The target is a Surface-adhesin protein E-like domain-containing protein from unclassified Nitrospira.

Target sequence: MNRRKSTQHCRKWLPACFSGFWSLAACLLLNSLSASAEWVAVEKDYLSQGLQTVYVDPDSIRREGDLVTMWQLIDFKWMQGNPRGSTRFLSTMTHKQFDCAEKRVRLLAFTEFSRGMGTGIPADGYVDRGNWMPVEPDSINQALWEVGCGKE

Starting binder: SEEERRERELNEVFDEIREYAEGIDPDSPLVIKAKDAIKNYRGDPSKSSIKVLKKMRDEVRREAERRQ

The predicted pose of the binder on its target:
Amino acid sequence: MNRRKSTQHCRKWLPACFSGFWSLAACLLLNSLSASAEWVAVEKDYLSQGLQTVYVDPDSIRREGDLVTMWQLIDFKWMQGNPRGSTRFLSTMTHKQFDCAEKRVRLLAFTEFSRGMGTGIPADGYVDRGNWMPVEPDSINQALWEVGCGKE
Amino acid sequence: SEEERRERELNEVFDEIREYAEGIDPDSPLVIKAKDAIKNYRGDPSKSSIKVLKKMRDEVRREAERRQ
């Protein structure tokens, strides 16, 4: 049974690929769009990798002129939170906008999660277009700015 | 470790900012900017990030003291 021809992953008989050339394209698109994990670890020597892992979702990166948006996730090695009784969390998801020309960043959304990797109970922190801040050297923002802006 | 020390320093600065901000209108531009900075630098104990946050803390402290 020849399942792994260079251009065909589903074939036959299976009319699960339906018919014609559109069926092959649909199968290829479905395979390329399947809900694979989109989180890619950002590894820089200057990041505090002993404390947490920083991820970016490369499929979330949108570019419009000098502006780039992306989703950041931080997965902490131990429980975080304000000791004065705020919700404890093990991960955060943050929607950030970078200005590639001015090397600035602002928050668009910020959420804390009770479990790792953006799972468990969310504690939504509303951010309605946060203030612009400079991208500091050797920061998480520097690493993400390089991902979104460094090749432009 | 040095990473753990900087993480403690980062979290202490966050706590100082929150404490001083209690004396200021929560809708003021300075308090909003300070809260955004806390969210922006969460988990990021780089030396430059801590330096920026200490400067923010000092701004919030000065404003809180003016309101007394």

All structures and outcomes here are computed predictions, and none has been checked by experiment.

## Trial 1: positions 39 and 48

The binder's Lys39 rests on target Leu107 and Phe110, while its Ser48 hydrogen-bonds to the backbone of target Pro137. Weaker or stronger: the binder with p.Lys39Arg and p.Ser48Phe?

Prediction: Much weaker. No reliable binding arrangement emerges. Arginine preserves the charge, so suspicion falls on phenylalanine, which is bulky and has no hydrogen-bonding side chain.

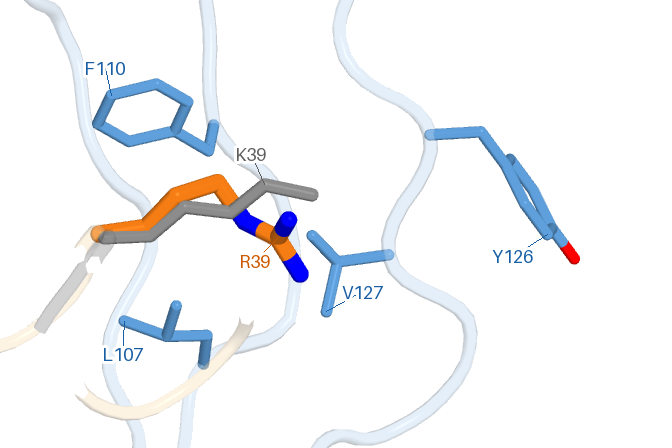
p.Lys39Arg overlaid on the earlier pose near target Leu107 and Phe110, with the old side chain gray, the new one orange and target residues blue. Here and below, any dashes link polar atoms that lie close in one sampled model; the text counts only contacts that most of the models share.

## Trial 2: positions 7 and 18

In the binder's first helix, Glu7 lies against target Leu51 and Arg18 grazes target Asn82. Does the p.Glu7Met, p.Arg18Tyr variant show enhanced affinity over the current lead, still the starting design?

Prediction: No, greatly diminished. Its placement is uncertain. Both edits remove a charge, but these modest contacts do not explain such a drop.

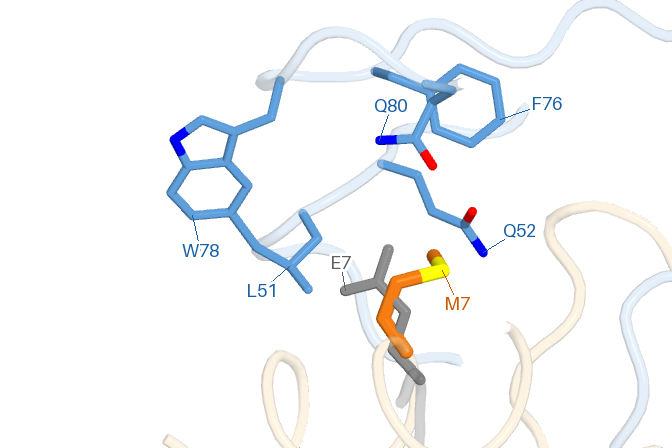
p.Glu7Met near target Leu51 and Trp78.

## Trial 3: positions 3 and 7

Binder Glu3 touches target Ser48 and Leu51, the residue Glu7 also meets. Could p.Glu3Asp and p.Glu7Leu cost the binder some of its grip?

Prediction: Yes, the grip loosens. Both new side chains keep the same partners, leaving the cause unclear. Losing the charge at position 7 may matter more than shortening the acid at 3.

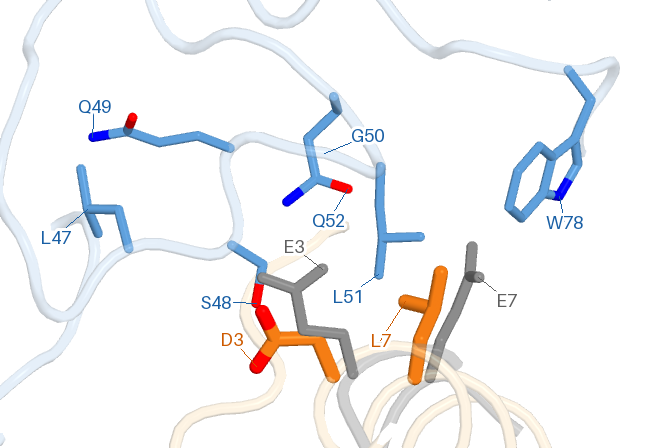
p.Glu3Asp and p.Glu7Leu near target Ser48 and Leu51.

## Trial 4: positions 37 and 43

Ala37, in the binder's second helix, sits against target Met133. In the following loop, Gly43 hydrogen-bonds through its backbone to target Gln52. Is binding enhanced by p.Ala37Val with p.Gly43Trp?

Prediction: No, sharply diminished. The complex has no dependable geometry. Both positions may lack room, and the loop may need glycine's flexibility.

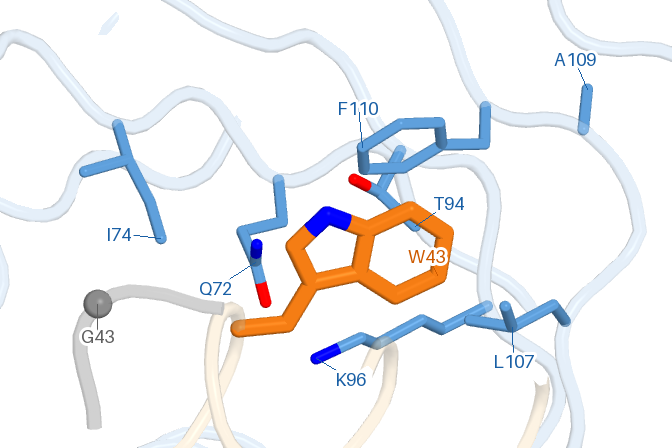
p.Gly43Trp overlaid on the earlier pose near target Ile74, Thr94 and Lys96.

## Trial 5: positions 37 and 48

Binder Ala37 meets target Met133, and binder Ser48, in the third helix, bonds to target Pro137. Would the binder bind better or worse after p.Ala37Leu and p.Ser48Gly?

Prediction: Far worse, apparently. No convincing fit appears. Both larger residues at 37 have now accompanied steep losses, suggesting crowding against Met133.

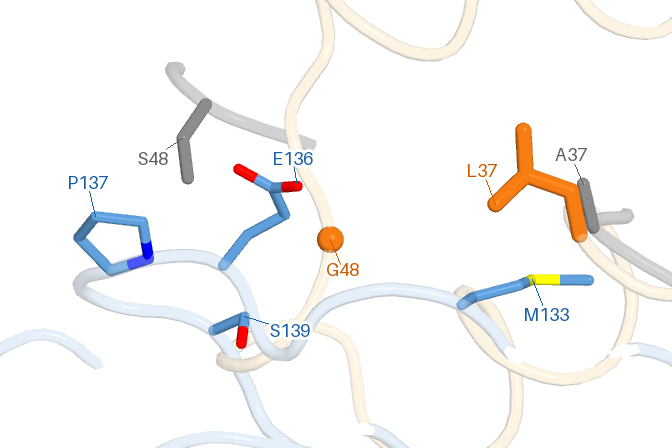
p.Ala37Leu and p.Ser48Gly overlaid on the earlier pose near target Met133 and Pro137.

## Trial 6: positions 4 and 7

Binder Glu4 only brushes target Leu51, while Glu7 leans on it. Weaker or stronger: the binder with p.Glu4His and p.Glu7Phe?

Prediction: Weaker. The binder shifts, with His4 against target Trp78 and Phe7 just reaching Gln80. Binder Lys39 gains a salt bridge to target Asp128 but leaves Leu107 and Phe110, probably a poor exchange.

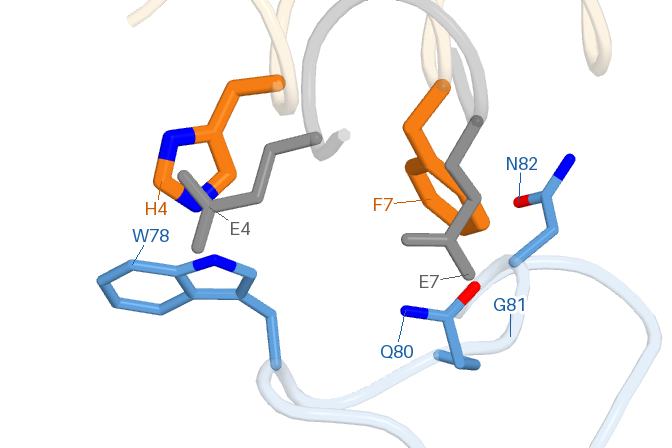
p.Glu4His and p.Glu7Phe near target Trp78 and Gln80, with the old binder overlaid on the new pose.

## Trial 7: positions 41 and 44

Binder Tyr41 contacts target Glu136. Binder Asp44 nestles against target Ser139 and Ile140, hydrogen-bonding to the latter's backbone. Does the p.Tyr41His, p.Asp44Gln variant show enhanced affinity over the current lead?

Prediction: No, greatly diminished. The docking is unresolved. A short carboxylate suits an exposed backbone NH, and the longer, neutral glutamine may miss it.

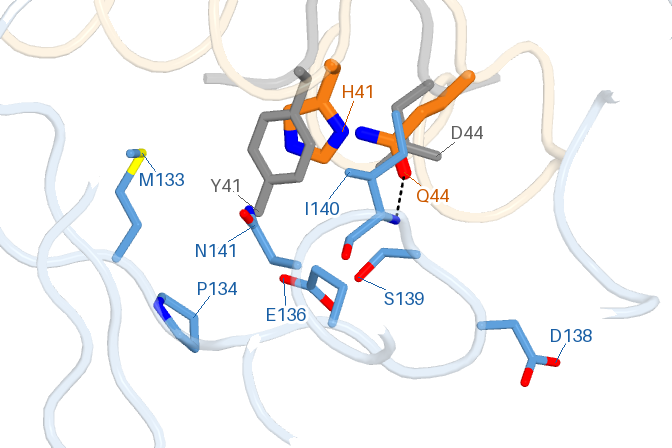
p.Tyr41His and p.Asp44Gln near target Glu136, Ser139 and Ile140.

## Trial 8: positions 36 and 42

Binder Asp36 hydrogen-bonds to target Asn131, and binder Arg42 lies on target Phe76 and Phe89. Could p.Asp36Tyr and p.Arg42Phe cost the binder some grip?

Prediction: Yes, the grip loosens severely. No trustworthy complex forms. Tyrosine may be too bulky, or the target's aromatic rings may prefer arginine's positive charge.

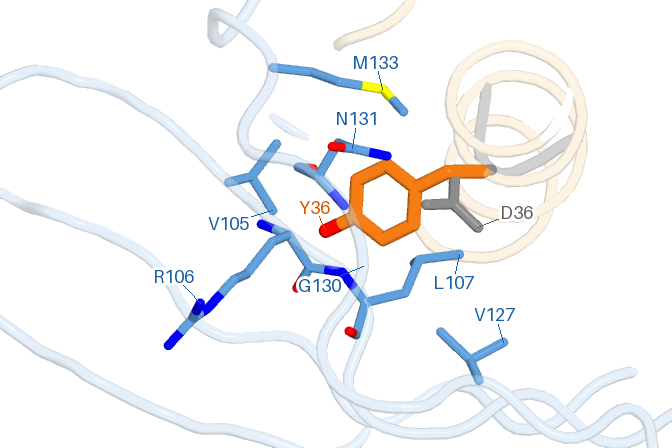
p.Asp36Tyr overlaid on the earlier pose near target Leu107 and Asn131.

## Trial 9: positions 19 and 44

Binder Glu19 forms a salt bridge with target Arg84, while Asp44 holds the backbone of target Ile140. Is binding enhanced by p.Glu19Pro with p.Asp44Leu?

Prediction: No, heavily diminished. The binder's position is in doubt. Neither new side chain can make those polar bonds, and proline may also distort the first helix.

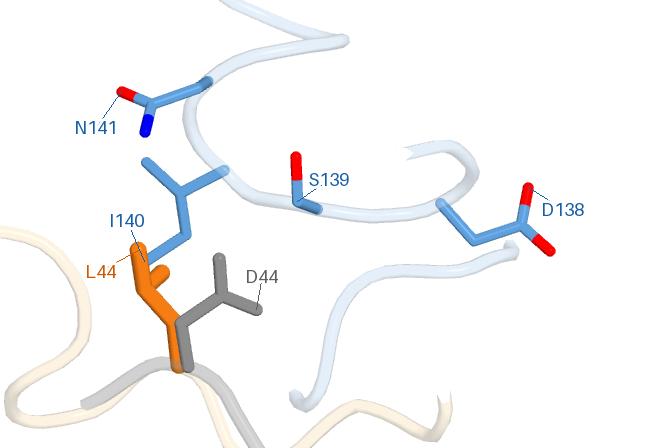
p.Asp44Leu overlaid on the earlier pose near target Ser139 and Ile140.

## Trial 10: positions 45 and 48

The binder's loop residue Pro45 touches target Ser48, and the binder's own Ser48 bonds to target Pro137. Would it bind better or worse after p.Pro45Ser and p.Ser48Gly?

Prediction: Better. Both edits enter the current lead. Ser45 has no lasting target contact, and Gly48 skims Glu136. Elsewhere, binder Lys33 and Tyr41 gain contact with target Met133, and binder Asn40's backbone bonds to target Lys96. Added flexibility may let the second helix resettle.

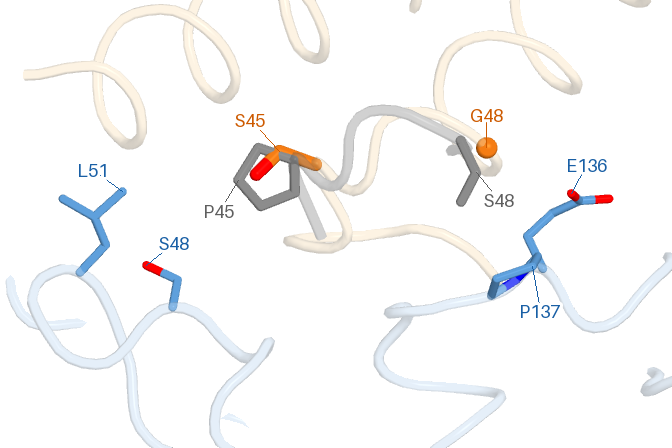
p.Pro45Ser and p.Ser48Gly near target Ser48, Glu136 and Pro137.

## Trial 11: positions 33 and 36

Binder Lys33 now rests on target Asn131 and Met133, while Asp36 only grazes the patch around Leu107 and Asn131. Weaker or stronger: the binder with p.Lys33Ile and p.Asp36Val?

Prediction: Much weaker. No clear fit is found. These purely hydrophobic side chains may suit the partly polar target loop poorly.

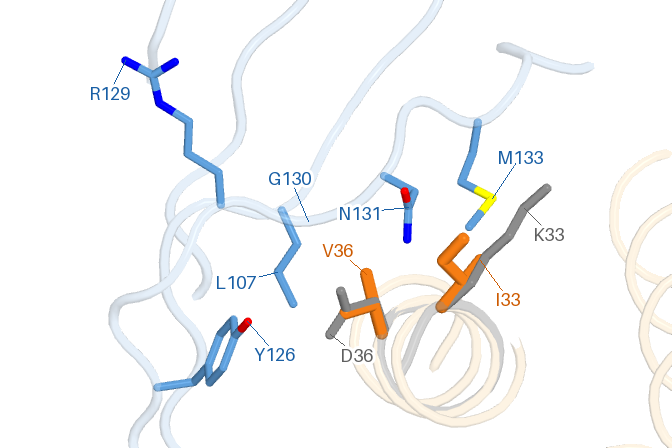
p.Lys33Ile and p.Asp36Val overlaid on the earlier pose near target Leu107, Asn131 and Met133.

## Trial 12: positions 44 and 52

Binder Asp44 still bonds to target Ile140, and binder Val52 sits on target Pro134 and Glu136. Does the p.Asp44Lys, p.Val52Ala variant show enhanced affinity over the current lead?

Prediction: No, greatly diminished. The arrangement is unreliable. Lysine's side chain cannot accept the backbone hydrogen bond, and alanine likely gives up packing.

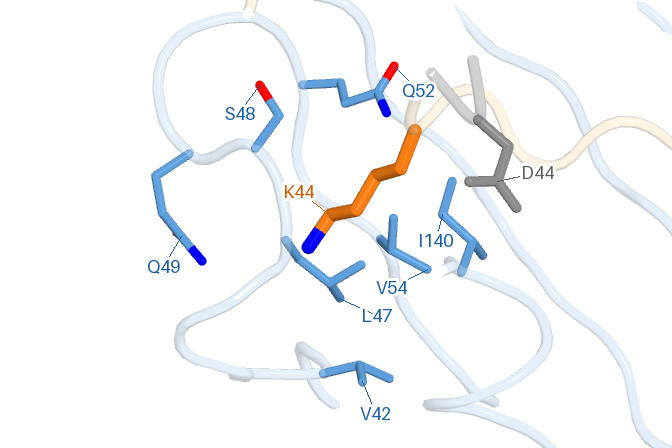
p.Asp44Lys overlaid on the earlier pose near target Gln52 and Ile140.

## Trial 13: positions 3 and 43

Binder Glu3 touches target Leu51 and now hydrogen-bonds to target Ser48, while Gly43's backbone bonds to target Gln52. Could p.Glu3Tyr and p.Gly43Tyr cost the binder some grip?

Prediction: Yes, the grip loosens drastically. The binder cannot be placed with confidence. As with tryptophan, a ring at 43 may crowd the loop.

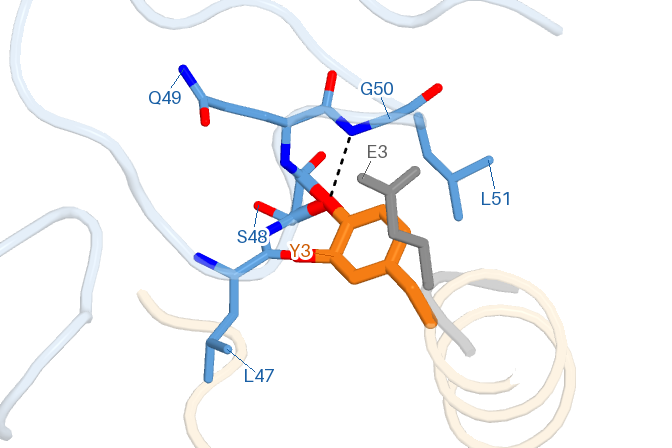
p.Glu3Tyr near target Ser48 and Leu51.

## Trial 14: positions 39 and 44

Binder Lys39 lies on target Leu107 and Phe110 and pairs with Asp124, while binder Asp44 holds target Ile140. Is binding enhanced by p.Lys39Trp with p.Asp44His?

Prediction: No, steeply diminished. No credible docking results. Tryptophan may be too broad, but the recurring losses at 44 implicate the missing aspartate.

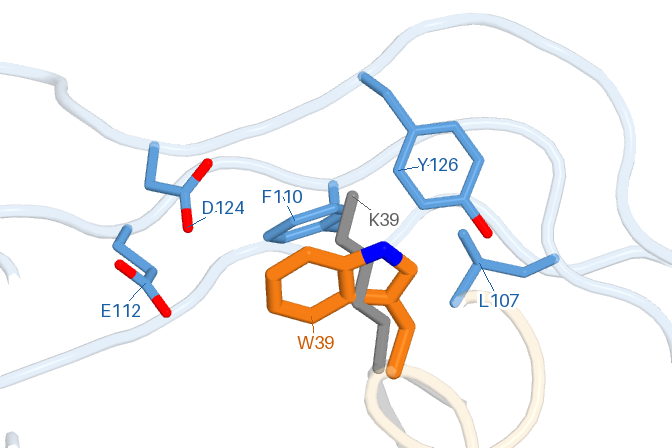
p.Lys39Trp near target Leu107, Phe110 and Asp124.

## Trial 15: positions 3 and 39

Binder Glu3 meets target Ser48 and Leu51, and binder Lys39 spans target Leu107, Phe110 and Asp124. Would the binder bind better or worse after p.Glu3Asp and p.Lys39Arg?

Prediction: Better. Both edits join the current lead. Asp3 retains only packing on target Ser48. Arg39 keeps Leu107 and Phe110 without the salt bridge, and binder Arg18 settles on target Asn82. Arginine's flat end may suit Phe110, though the contacts do not clearly explain the gain. Both edits appeared earlier in losing pairs, so their partners or the older background probably mattered.

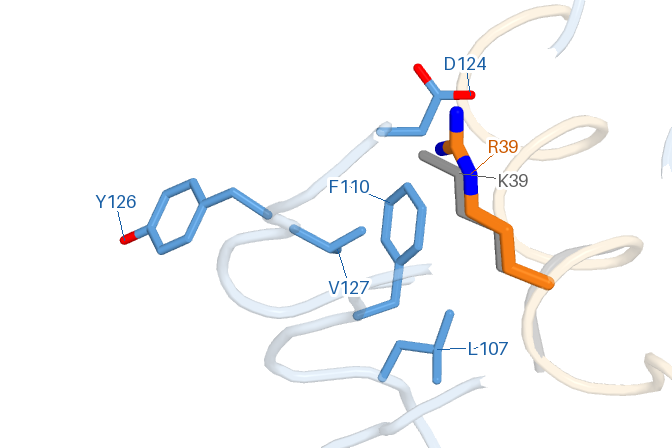
p.Lys39Arg near target Leu107, Phe110 and Asp124.

## Trial 16: positions 36 and 41

Binder Asp36 makes only glancing contacts around target Leu107 and Asn131. Binder Tyr41 rests on target Met133 and hydrogen-bonds to Pro134's backbone. Weaker or stronger: the binder with p.Asp36Thr and p.Tyr41Leu?

Prediction: Stronger. The current lead takes both. Thr36 packs against target Leu107 and Asp128 and bonds to the latter's backbone, probably helped by having both a methyl and a hydroxyl. Leu41 keeps the hydrophobic Met133 contact, and binder Ile32 reaches target Tyr126.

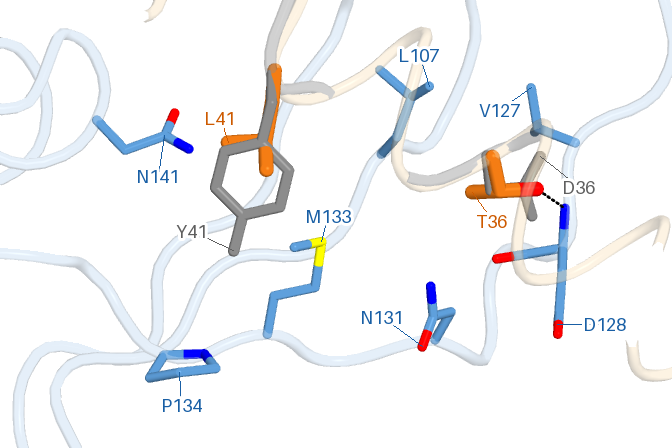
p.Asp36Thr and p.Tyr41Leu near target Leu107, Asp128 and Met133.

## Trial 17: positions 32 and 36

Binder Ile32 sits on target Tyr126 and Asp128, and Thr36 bonds to that aspartate's backbone. Does the p.Ile32Tyr, p.Thr36Arg variant show enhanced affinity over the current lead?

Prediction: No, diminished. Arg36 gains a salt bridge to target Asp128 but loses the backbone bond, and Tyr32 hardly reaches the target. Binder Ala37 also leaves target Met133, suggesting that the larger residues unsettle the helix.

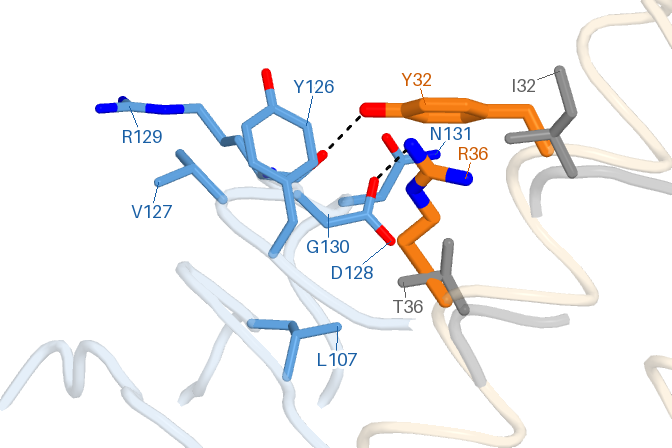
p.Ile32Tyr and p.Thr36Arg near target Tyr126 and Asp128.

## The final design

The best design comes from trial 16 and carries p.Glu3Asp, p.Asp36Thr, p.Lys39Arg, p.Tyr41Leu, p.Pro45Ser and p.Ser48Gly. It is predicted to bind far better than the start, with a confidently modelled interface.

Final binder: SEDERRERELNEVFDEIREYAEGIDPDSPLVIKAKTAIRNLRGDSSKGSIKVLKKMRDEVRREAERRQ

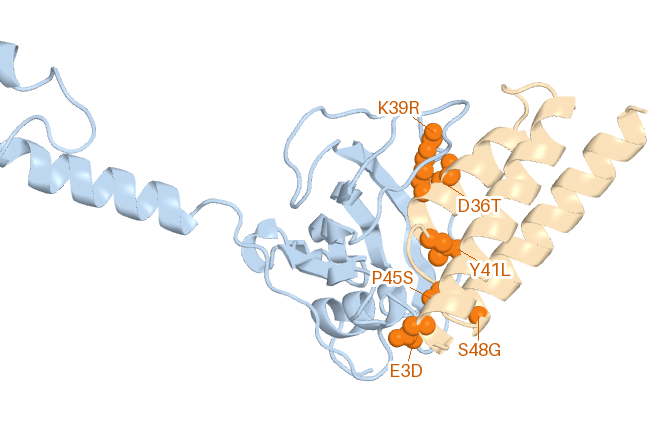
The whole final complex, with the target pale blue, the binder pale orange and side chains changed from the start as orange spheres.

## What this target wants

Because edits came in pairs, individual preferences remain inferences. The predictions favor an interface carried by the binder's second helix and following loop. That means compact Ile32 and Thr36 against target Tyr126, Leu107 and Asp128, small Ala37 and hydrophobic Leu41 against Met133, and polar Asn40 bonding to Lys96 and Asn141. Arginines at 39 and 42 suit the target's phenylalanines.

In the loop, the predictions favor Gly43 beside target Gln52 and Asp44 at the backbone of target Ile140, followed by flexible Ser45 and Gly48. Acidic residues at binder positions 3 and 7 fare best near target Ser48 and Leu51. They disfavor bulk at 36, 37, 43 and 48, replacing Glu7 or Asp44, and trading close packing for a new salt bridge.